# Side-chain substitutions in a minibinder against thymidylate kinase

The starting design was a 76-residue minibinder modelled against thymidylate kinase from Bosea sp. BIWAKO-01. All structures and outcomes here were computed, and no binding was measured.

Target sequence: MILEMFGPSGAGKTTMVSALTAHLRGLGYVVNPLIGVRAHPLRRGILKCLASARLLRSAGPAAGIADLFRILPPKDRLWFIRLYWHLALLHHEWVAAQTSDAITIFDQGMVQAVASLIMLSGITDRDPVGRALDIVPKPDLLVRFEAPRSLLEERLRDRWRKIGPLQRYLEIDLQGSLAHVDDVDLVSDMVSARALPMIRISSIDAPSRNLSIDRITAEVQARMRPSRVVAEEPAARGYAALSH

Starting binder: MEDFFDVFFTEKEFKKLMLKYFIAQIYLLLRNPKLFDYFDTFSFFSGDGDDDYDFDDDDDNDPILEYVIDFFNGDN

Backbone model:
């Protein structure tokens, strides 16, 4: 089962992944929190380098990722390669998660990647955004984080005060991060129009986070199959172009 | 089959950029595993307050990141 945490910067996604993982494990589930859980950075770095070596041996870009970048091309070469590399590794983790009996939680998933590509390309037209959304693999449940714009702005300003000049160079600025709120909203509306399973939650403080954990847990329990009796996935749509 | 190369990069250019990025990641990992993990693109979009790395003044002044960025951008 695949969960994707989807929302703007500052909406509480990373904190939720940690708390939800602990809660679901306490109920006896096997849970794999991927991306955004920052424990053992050396071990994670070694594993990423091994996966990256495998990626580098491939003949070219994965066709689905190439299609995404063709539809919504990032304007900057550094951001282009950083995001391409990240999505290639994410695709590998996503394919592995599709065949797992565990609950895999993505803090940054494929639906979120569409919102990132909108921001980096500057393309907000519904047709190319919809085409990009149609080709990415979808989670079994999308968890949409909502927060008041003023709270997001306050948290983003607080972050910008904490980080140094080099982090500021590598991160999206405050204005871009706030514009990304609108990009997330656009993608969220298009997900709703496609009847993809989505829950809207708030995680702005400990009470709202705890309530949202209970709501997500209920949706997970309602969707979990008792065993692998049912044969297949409607697997083809996301990276269908990869099957050359 | 790889239409991507016809639109944005030659296959040679793309492979060169991919290799440079991989070398940069290896070098970062060997020098500072926390900074390597931060260079991951997705940490820029999640923006949660609990994802601070412990690289305040000392890490922010580490010349390795500036060198890596210059290596990537200055590939003429």
């Amino acid at each position: 089962m695949i969960l994707e945490m989807f929302g703007p910067s500052g909406a509480g996604k990373t904190t939720m992944v940690s708390a939800l993982t602990a809660h679901l494990r306490g109920l006896g589930y096997v849970v794999n929190p991927l991306i955004g859980v920052r424990a053992h950075p050396l071990r994670r770095g070694i594993l990423k380098c091994l996966a990256s070596a495998r990626l580098l041996r491939s003949a070219g870009p994965a066709a689905g990722i190439a299609d995404l970048f063709r539809i919504l091309p990032p304007k900057d070469r550094l951001w282009f390669i950083r995001l391409y590399w990240h999505l290639a590794l994410l695709h590998h983790e996503w394919v592995a998660a599709q065949t797992s009996d565990a609950i895999t939680i993505f803090d940054q998933g494929m639906v979120q990647a569409v919102a990132s590509l909108i921001m980096l390309s500057g393309i907000t037209d519904r047709d190319p955004v919809g085409r990009a959304l149609d080709i990415v693999p979808k989670p079994d449940l999308l968890v949409r984080f909502e927060a008041p714009r003023s709270l997001l702005e306050e948290r983003l300003r607080d972050r910008w005060r904490k980080i140094g000049p080099l982090q500021r160079y590598l991160e999206i600025d405050l204005q871009g991060s706030l514009a990304h709120v609108d990009d997330v909203d656009l993608v969220s509306d298009m997900v709703s129009a496609r009847a993809l399973p989505m829950i809207r939650i708030s995680s702005i403080d400990a009470p709202s986070r705890n309530l949202s954990i209970d709501r997500i847990t209920a949706e997970v329990q309602a969707r979990m199959r008792p065993s692998r009796v049912v044969a297949e996935e409607p697997a083809a749509r996301g990276y269908a172009a990869l099957s050359h | 089959m790889e239409d991507f190369f016809d639109v944005f990069f030659t296959e040679k250019e793309f492979k060169k950029l991919m290799l440079k990025y991989f070398i940069a990641q290896i070098y970062l990992l060997l020098r500072n595993p926390k900074l390597f993990d931060y260079f991951d693109t997705f940490s820029f979009f999640s923006g949660d307050g609990d994802d601070d790395y412990d690289f305040d003044d000392d890490d922010d002044n580490d010349p390795i990141l500036e060198y890596v960025i210059d290596f990537f951008n200055g590939d003429n």

The binder's first two helices laid hydrophobic side chains around target Phe80, Ile81 and Trp85. Its third helix formed salt bridges with target Arg44 and Lys48, an acidic loop reached Thr14 and Arg159, and its last helix covered Leu78 and Leu170. Each mutant was built from, and compared with, the best binder so far, called the baseline.

## Phe45→Tyr, Asp48→Glu and Asp51→Leu

Binder Phe45 lay against target Trp79 and Met119, Asp48 hydrogen-bonded to the backbone at Lys13 and Thr14, and Asp51 paired with Arg38. With these substitutions, the binder was expected to bind about as tightly, and the baseline stood. Glu48 lost the hydrogen bonds, while Tyr45 reached target His180 and Leu51 met Leu156 and Arg159. New packing may have offset the lost polar contacts.

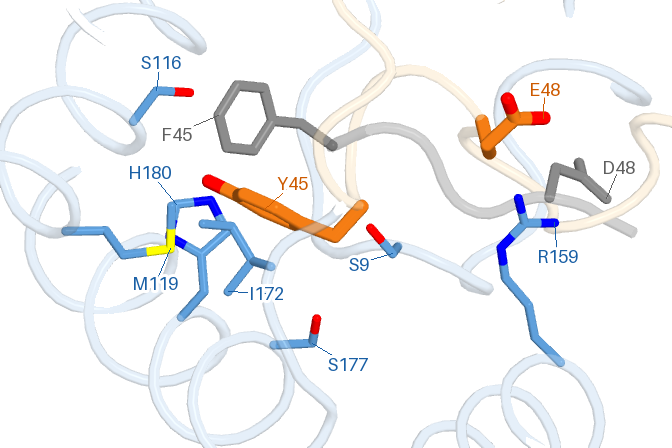
Phe45→Tyr and Asp48→Glu near target Ser9, Met119 and His180, with old side chains gray, new ones orange and target residues blue. Dashes in these pictures mark polar contacts in a single prediction; the text follows the consensus of the predictions, so the two can differ.

## Pro33→Asp and Asp37→Pro

Binder Pro33 rested on target Pro41 and Leu42, and Asp37 formed salt bridges with Arg44 and Lys48. This variant of the baseline was a weaker predicted binder and could not be placed reliably. Proline at 37 removed a charge and may have distorted the helix.

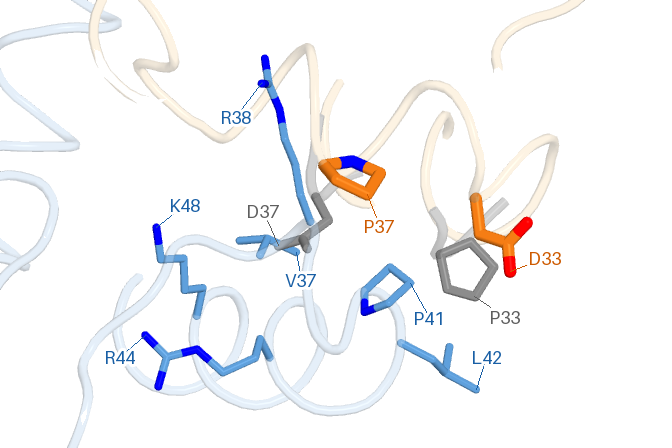
Asp37→Pro and Pro33→Asp near target Pro41, Leu42, Arg44 and Lys48.

## Leu17→Phe, Gln25→Trp, Lys34→Tyr and Phe72→Gln

Binder Leu17 touched target Ile81, Gln25 met Trp85, Lys34 grazed Pro41, and Phe72 covered Leu78 and Ile81. These substitutions greatly weakened predicted binding. No dependable arrangement emerged, so crowding by the new rings was only a possible explanation.

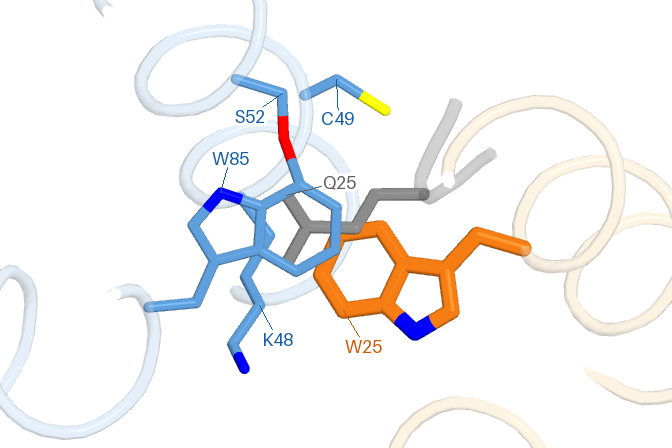
Gln25→Trp beside target Lys48, Ser52 and Trp85.

## Asp54→Tyr and Phe72→Val

In the binder's loop, Asp54 had no lasting partner; in its last helix, Phe72 lay on target Leu78 and Ile81. Predicted binding improved, and this mutant became the baseline. Tyr54 settled against target Arg159, Lys162 and Ile163, while Val72 kept Leu78 and gained a backbone hydrogen bond to Arg77. A ring can cover the hydrocarbon stems of arginine and lysine, which may have helped, though neither substitution was tested alone.

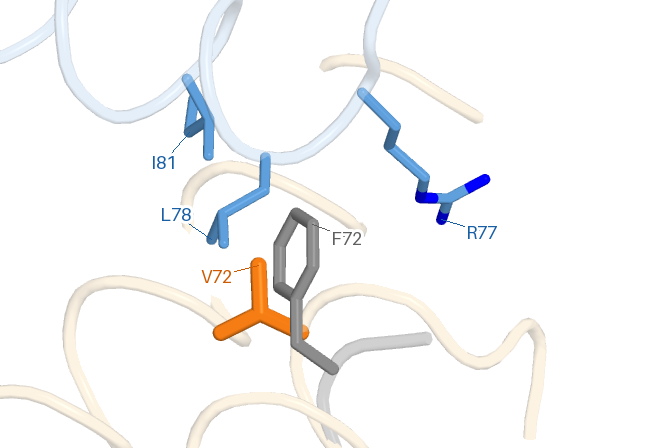
Phe72→Val beside target Arg77, Leu78 and Ile81.

## Phe9→Ile, Gln25→Met and Asn73→Val

Binder Phe9 contacted target Phe80, Gln25 contacted Trp85, and Asn73 hydrogen-bonded to Tyr169. The substitutions seemed not to matter for predicted binding, so the baseline stayed. Ile9 and Met25 largely lost contact, but Val73 met target Arg77 and Leu78, and binder Phe8 and Leu17 closed on Phe80, perhaps compensating.

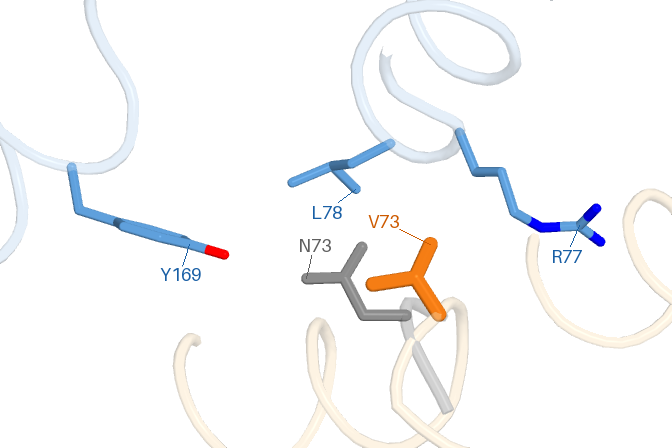
Asn73→Val beside target Arg77, Leu78 and Tyr169.

## Met18→Gln, Phe42→Pro, Asp48→Tyr and Ile69→Val

Binder Met18 lay among target Leu55, Leu56, Tyr84 and Trp85, and Phe42 against Trp79, Leu83 and Ser116. Asp48 engaged Thr15 and Arg209, while Ile69 touched Tyr169 and Leu170. The predicted outcome was an improvement, giving a new baseline. Tyr48 lay on target Gly36 and Arg38, hydrogen-bonding to the Gly36 backbone. Pro42 met Trp79 and Arg82, Val69 met Leu78 and Tyr169, and Gln18 kept only Trp85. Proline often suits the start of a helix, as at 42, but no single substitution could be credited.

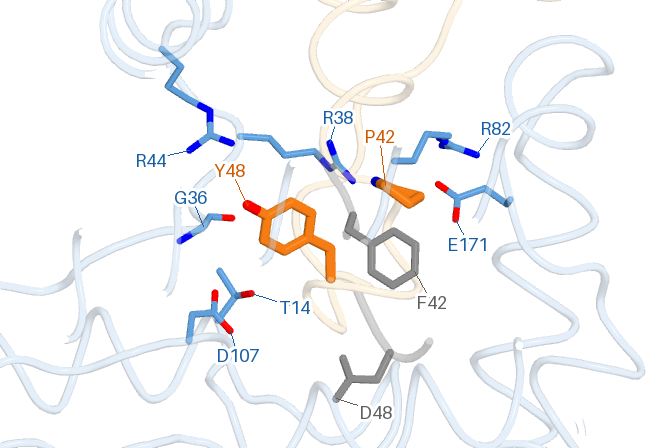
Asp48→Tyr and Phe42→Pro near target Gly36, Arg38 and Arg82, with the old binder laid onto the new pose.

## Thr41→Asp, Phe44→Tyr and Asp59→Glu

Binder Thr41 hydrogen-bonded to target Arg38 and Lys48, Phe44 nestled among Trp79, Met119, Leu120 and Ile172, and Asp59 brushed Leu166. With these substitutions, the binder was expected to bind more tightly, and it became the baseline.

The binder shifted on the target. Asp41 formed a salt bridge with target Arg38 and a hydrogen bond with Gln108, and Tyr44 moved against Arg159 and Glu171, while Glu59 stayed peripheral. Binder Tyr48 now lay against target Gln108, Gln112, Ala113 and Ser116. The gain plausibly came from this whole rearrangement.

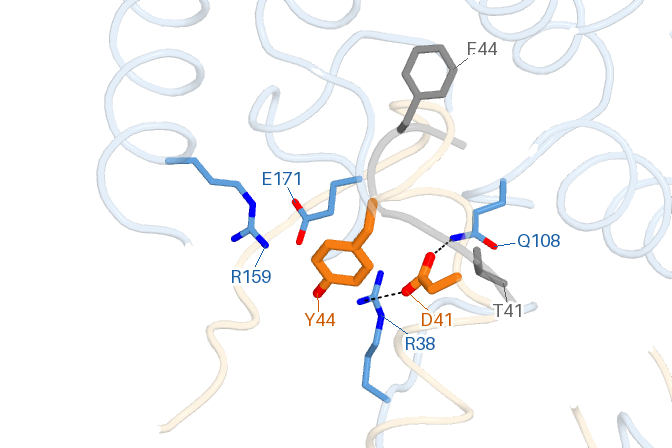
Phe44→Tyr and Thr41→Asp near target Arg38, Gln108, Arg159 and Glu171, with the old binder laid onto the new pose.

## Phe39→Ile, Asp40→Pro, Phe45→Leu and Tyr48→Lys

Binder Phe39 touched target Arg82 and Leu170, Asp40 paired with Lys48, and Phe45 lay on Trp79, Arg82 and Leu83. Tyr48 hydrogen-bonded to the backbone at Gly109 and Ala113. This variant was a far weaker predicted binder than the baseline. Ile39 lost target Leu170, Leu45 touched only Ile172, and binder Pro40 and Lys48 made only glancing contacts. Removing these rings and a salt bridge together probably stripped away much of the central interface.

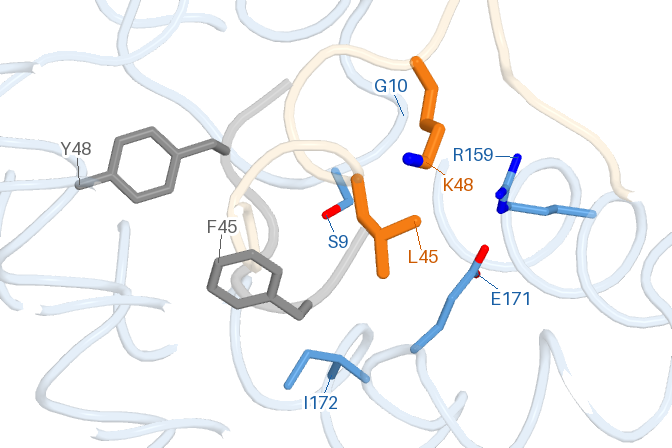
Tyr48→Lys and Phe45→Leu near target Gly10, Arg159 and Ile172, with the old binder laid onto the new pose.

## Tyr53→Asp and Asp57→Leu

The backbone of binder Tyr53 hydrogen-bonded to target Arg159 and Gln167; Asp57 had no regular partner. The substitutions weakened predicted binding. Leu57 reached target Gln167, but Asp53 disengaged, and binder Gly47 and Tyr48 lost backbone hydrogen bonds. The tyrosine may have helped to shape this loop.

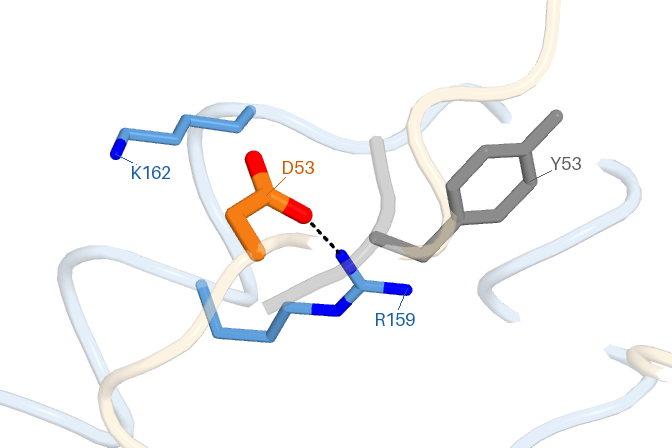
Tyr53→Asp near target Arg159 and Lys162, with the old binder laid onto the new pose.

## Ser46→Leu and Tyr53→Asp

Binder Ser46 made a backbone hydrogen bond to target Ser116, and Tyr53 again supplied its bonds to Arg159 and Gln167. Relative to the baseline, predicted binding deteriorated. Leu46 contacted target Trp79 and Leu120, and Asp53 formed a salt bridge with Arg159, yet binder Asp41 and Ser43 released Gln108. Both Asp53 mutants fared worse, suggesting that added charge was a poor trade for the ring, though neither isolated it.

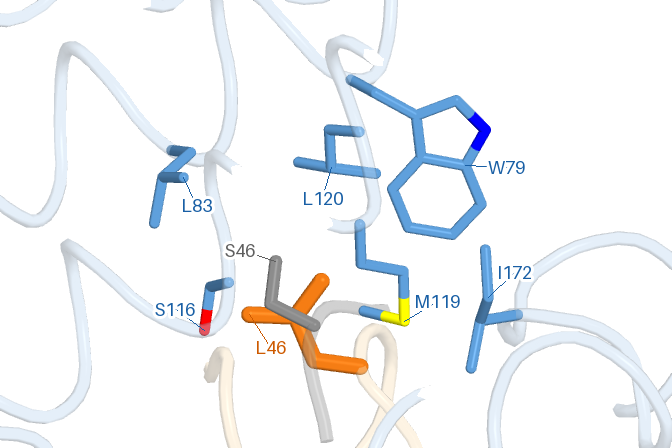
Ser46→Leu among target Trp79, Ser116 and Leu120.

## Asp40→Thr, Phe55→Ile and Asp56→Phe

Binder Asp40 paired with target Lys48, Phe55 lay on Leu166 and Gln167, and Asp56 was unengaged. These substitutions seemed to make little difference to predicted binding, and the baseline was kept. Thr40 hydrogen-bonded to target Lys48, Ile55 turned to Lys162, and Phe56 took over a backbone hydrogen bond to Gln167. Such replacement contacts may have preserved the balance.

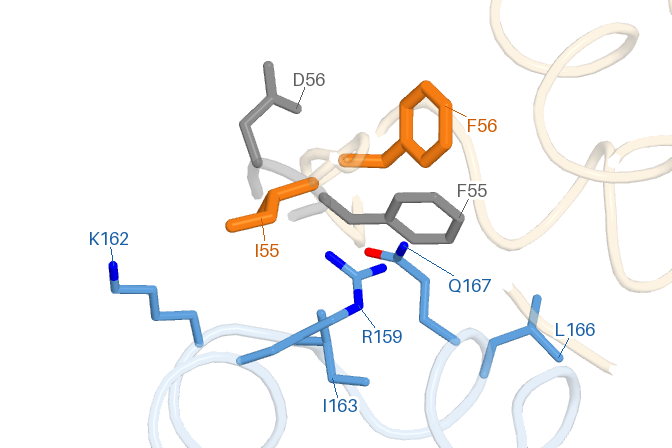
Phe55→Ile and Asp56→Phe near target Lys162, Leu166 and Gln167.

## Asp37→Gln, Asp52→Ala and Glu59→Gln

Binder Asp37 formed a salt bridge with target Arg44, Asp52 skirted Arg155 and Arg159, and Glu59 grazed Leu166. The predicted outcome for engagement of the target was a loss. Gln37 touched target Pro41 instead, Ala52 and Gln59 stayed marginal, and the hydrogen bonds to target Gln108 disappeared. Removing negative charge facing a basic surface was a likely cause, consistent with the Asp37→Pro mutant.

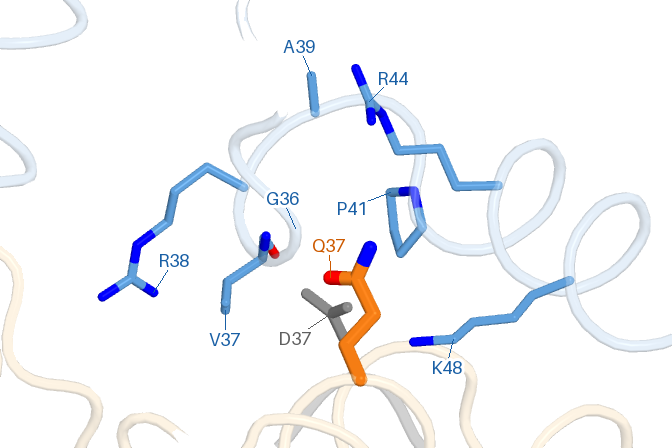
Asp37→Gln near target Arg38, Pro41, Arg44 and Lys48.

## Tyr21→His, Phe36→Leu and Val69→Asn

Binder Tyr21 lay against target Ile81, Arg82 and Trp85, Phe36 covered Gly45, Lys48 and Cys49, and Val69 met Leu78 and Tyr169. With these substitutions, the binder was expected to bind far less tightly. It shifted position, and although His21 kept the same partners, Leu36 lost target Cys49 and Asn69 lost Leu78. Smaller or more polar side chains probably covered these largely hydrophobic patches less well.

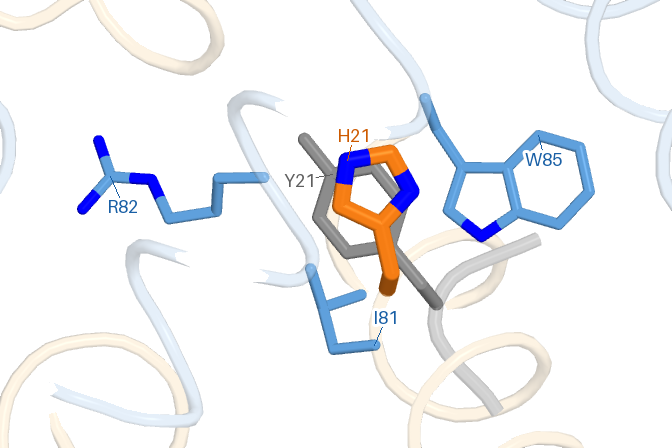
Tyr21→His beside target Ile81, Arg82 and Trp85.

## Phe55→Ile and Asn73→Glu

Binder Phe55 contacted target Leu166 and Gln167, while Asn73 only skimmed Arg77, Leu78 and Tyr169. This variant was a weaker predicted binder than the baseline. Ile55 lost target Leu166, and binder Asp51 lost its salt bridges. Glu73 hydrogen-bonded to target Tyr169 but approached Asp76. Because Ile55 had been tolerated earlier, repulsion between these acids was a reasonable suspect, although that earlier mutant also carried Thr40 and Phe56.

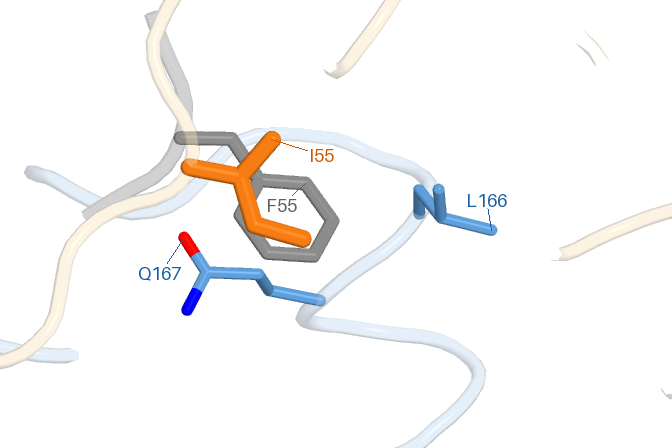
Phe55→Ile beside target Leu166 and Gln167.

## Tyr44→Asn, Phe45→Tyr and Tyr48→Phe

Binder Tyr44 lay on target Arg159 and Glu171, Phe45 on Trp79, Arg82 and Leu83, and Tyr48 hydrogen-bonded to the backbone at Gly109 and Ala113. The substitutions weakened predicted binding. Asn44 scarcely reached its partners, and Tyr45 hydrogen-bonded to target Arg82 but left Leu83. Phe48, lacking a hydroxyl, gave up the bonds to Gly109 and Ala113 and moved toward Met119 and Ile172. The losses at 44 and 48 were the likelier causes, since Tyr45 had been tolerated on the starting design.

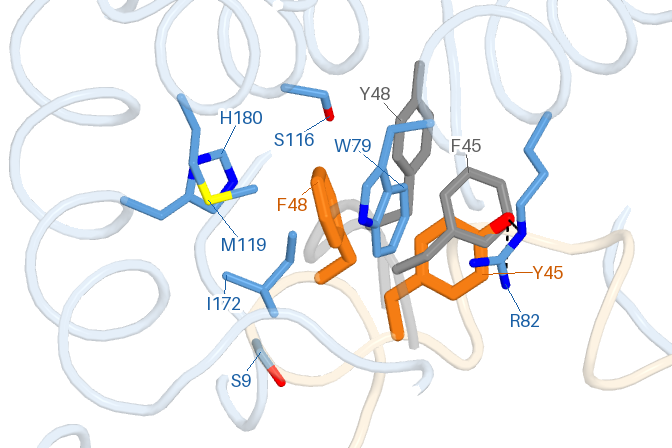
Tyr48→Phe and Phe45→Tyr near target Trp79, Arg82, Ser116, Met119 and Ile172.

## The final design

The best design carried Met18→Gln, Thr41→Asp, Phe42→Pro, Phe44→Tyr, Asp48→Tyr, Asp54→Tyr, Asp59→Glu, Ile69→Val and Phe72→Val. Its predicted binding was far better than that of the starting design, and its interface was modelled with confidence.

Final binder: MEDFFDVFFTEKEFKKLQLKYFIAQIYLLLRNPKLFDYFDDPSYFSGYGDDDYYFDDDEDNDPILEYVVDFVNGDN

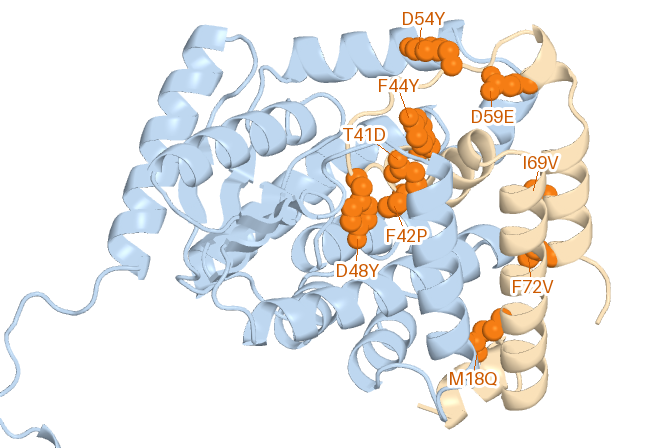
The final complex, with the target pale blue, the binder pale orange and side chains differing from the start as orange spheres.

## What the target wants from a binder

Because substitutions came in groups, the preference at any one position remained an inference. The predictions favored aromatic side chains at binder 21, 36 and 45, covering target Ile81 and Trp85, Gly45 and Cys49, and Trp79, respectively. They favored tyrosine at binder 48, where it could hydrogen-bond to the target backbone at Gly109 and Ala113, and at 44, 53 and 54 around target Arg159. Aspartates at binder 37 and 41 suited target Arg44 and Arg38, and compact hydrophobic side chains at 69 and 72 suited target Leu78.

The predictions disfavored mutants that put proline at binder 37 or 40, removed the central rings, made 69 polar, or placed an acid at 53 or 73. New contacts tended not to pay off when the hydrogen bonds to target Gln108 were lost.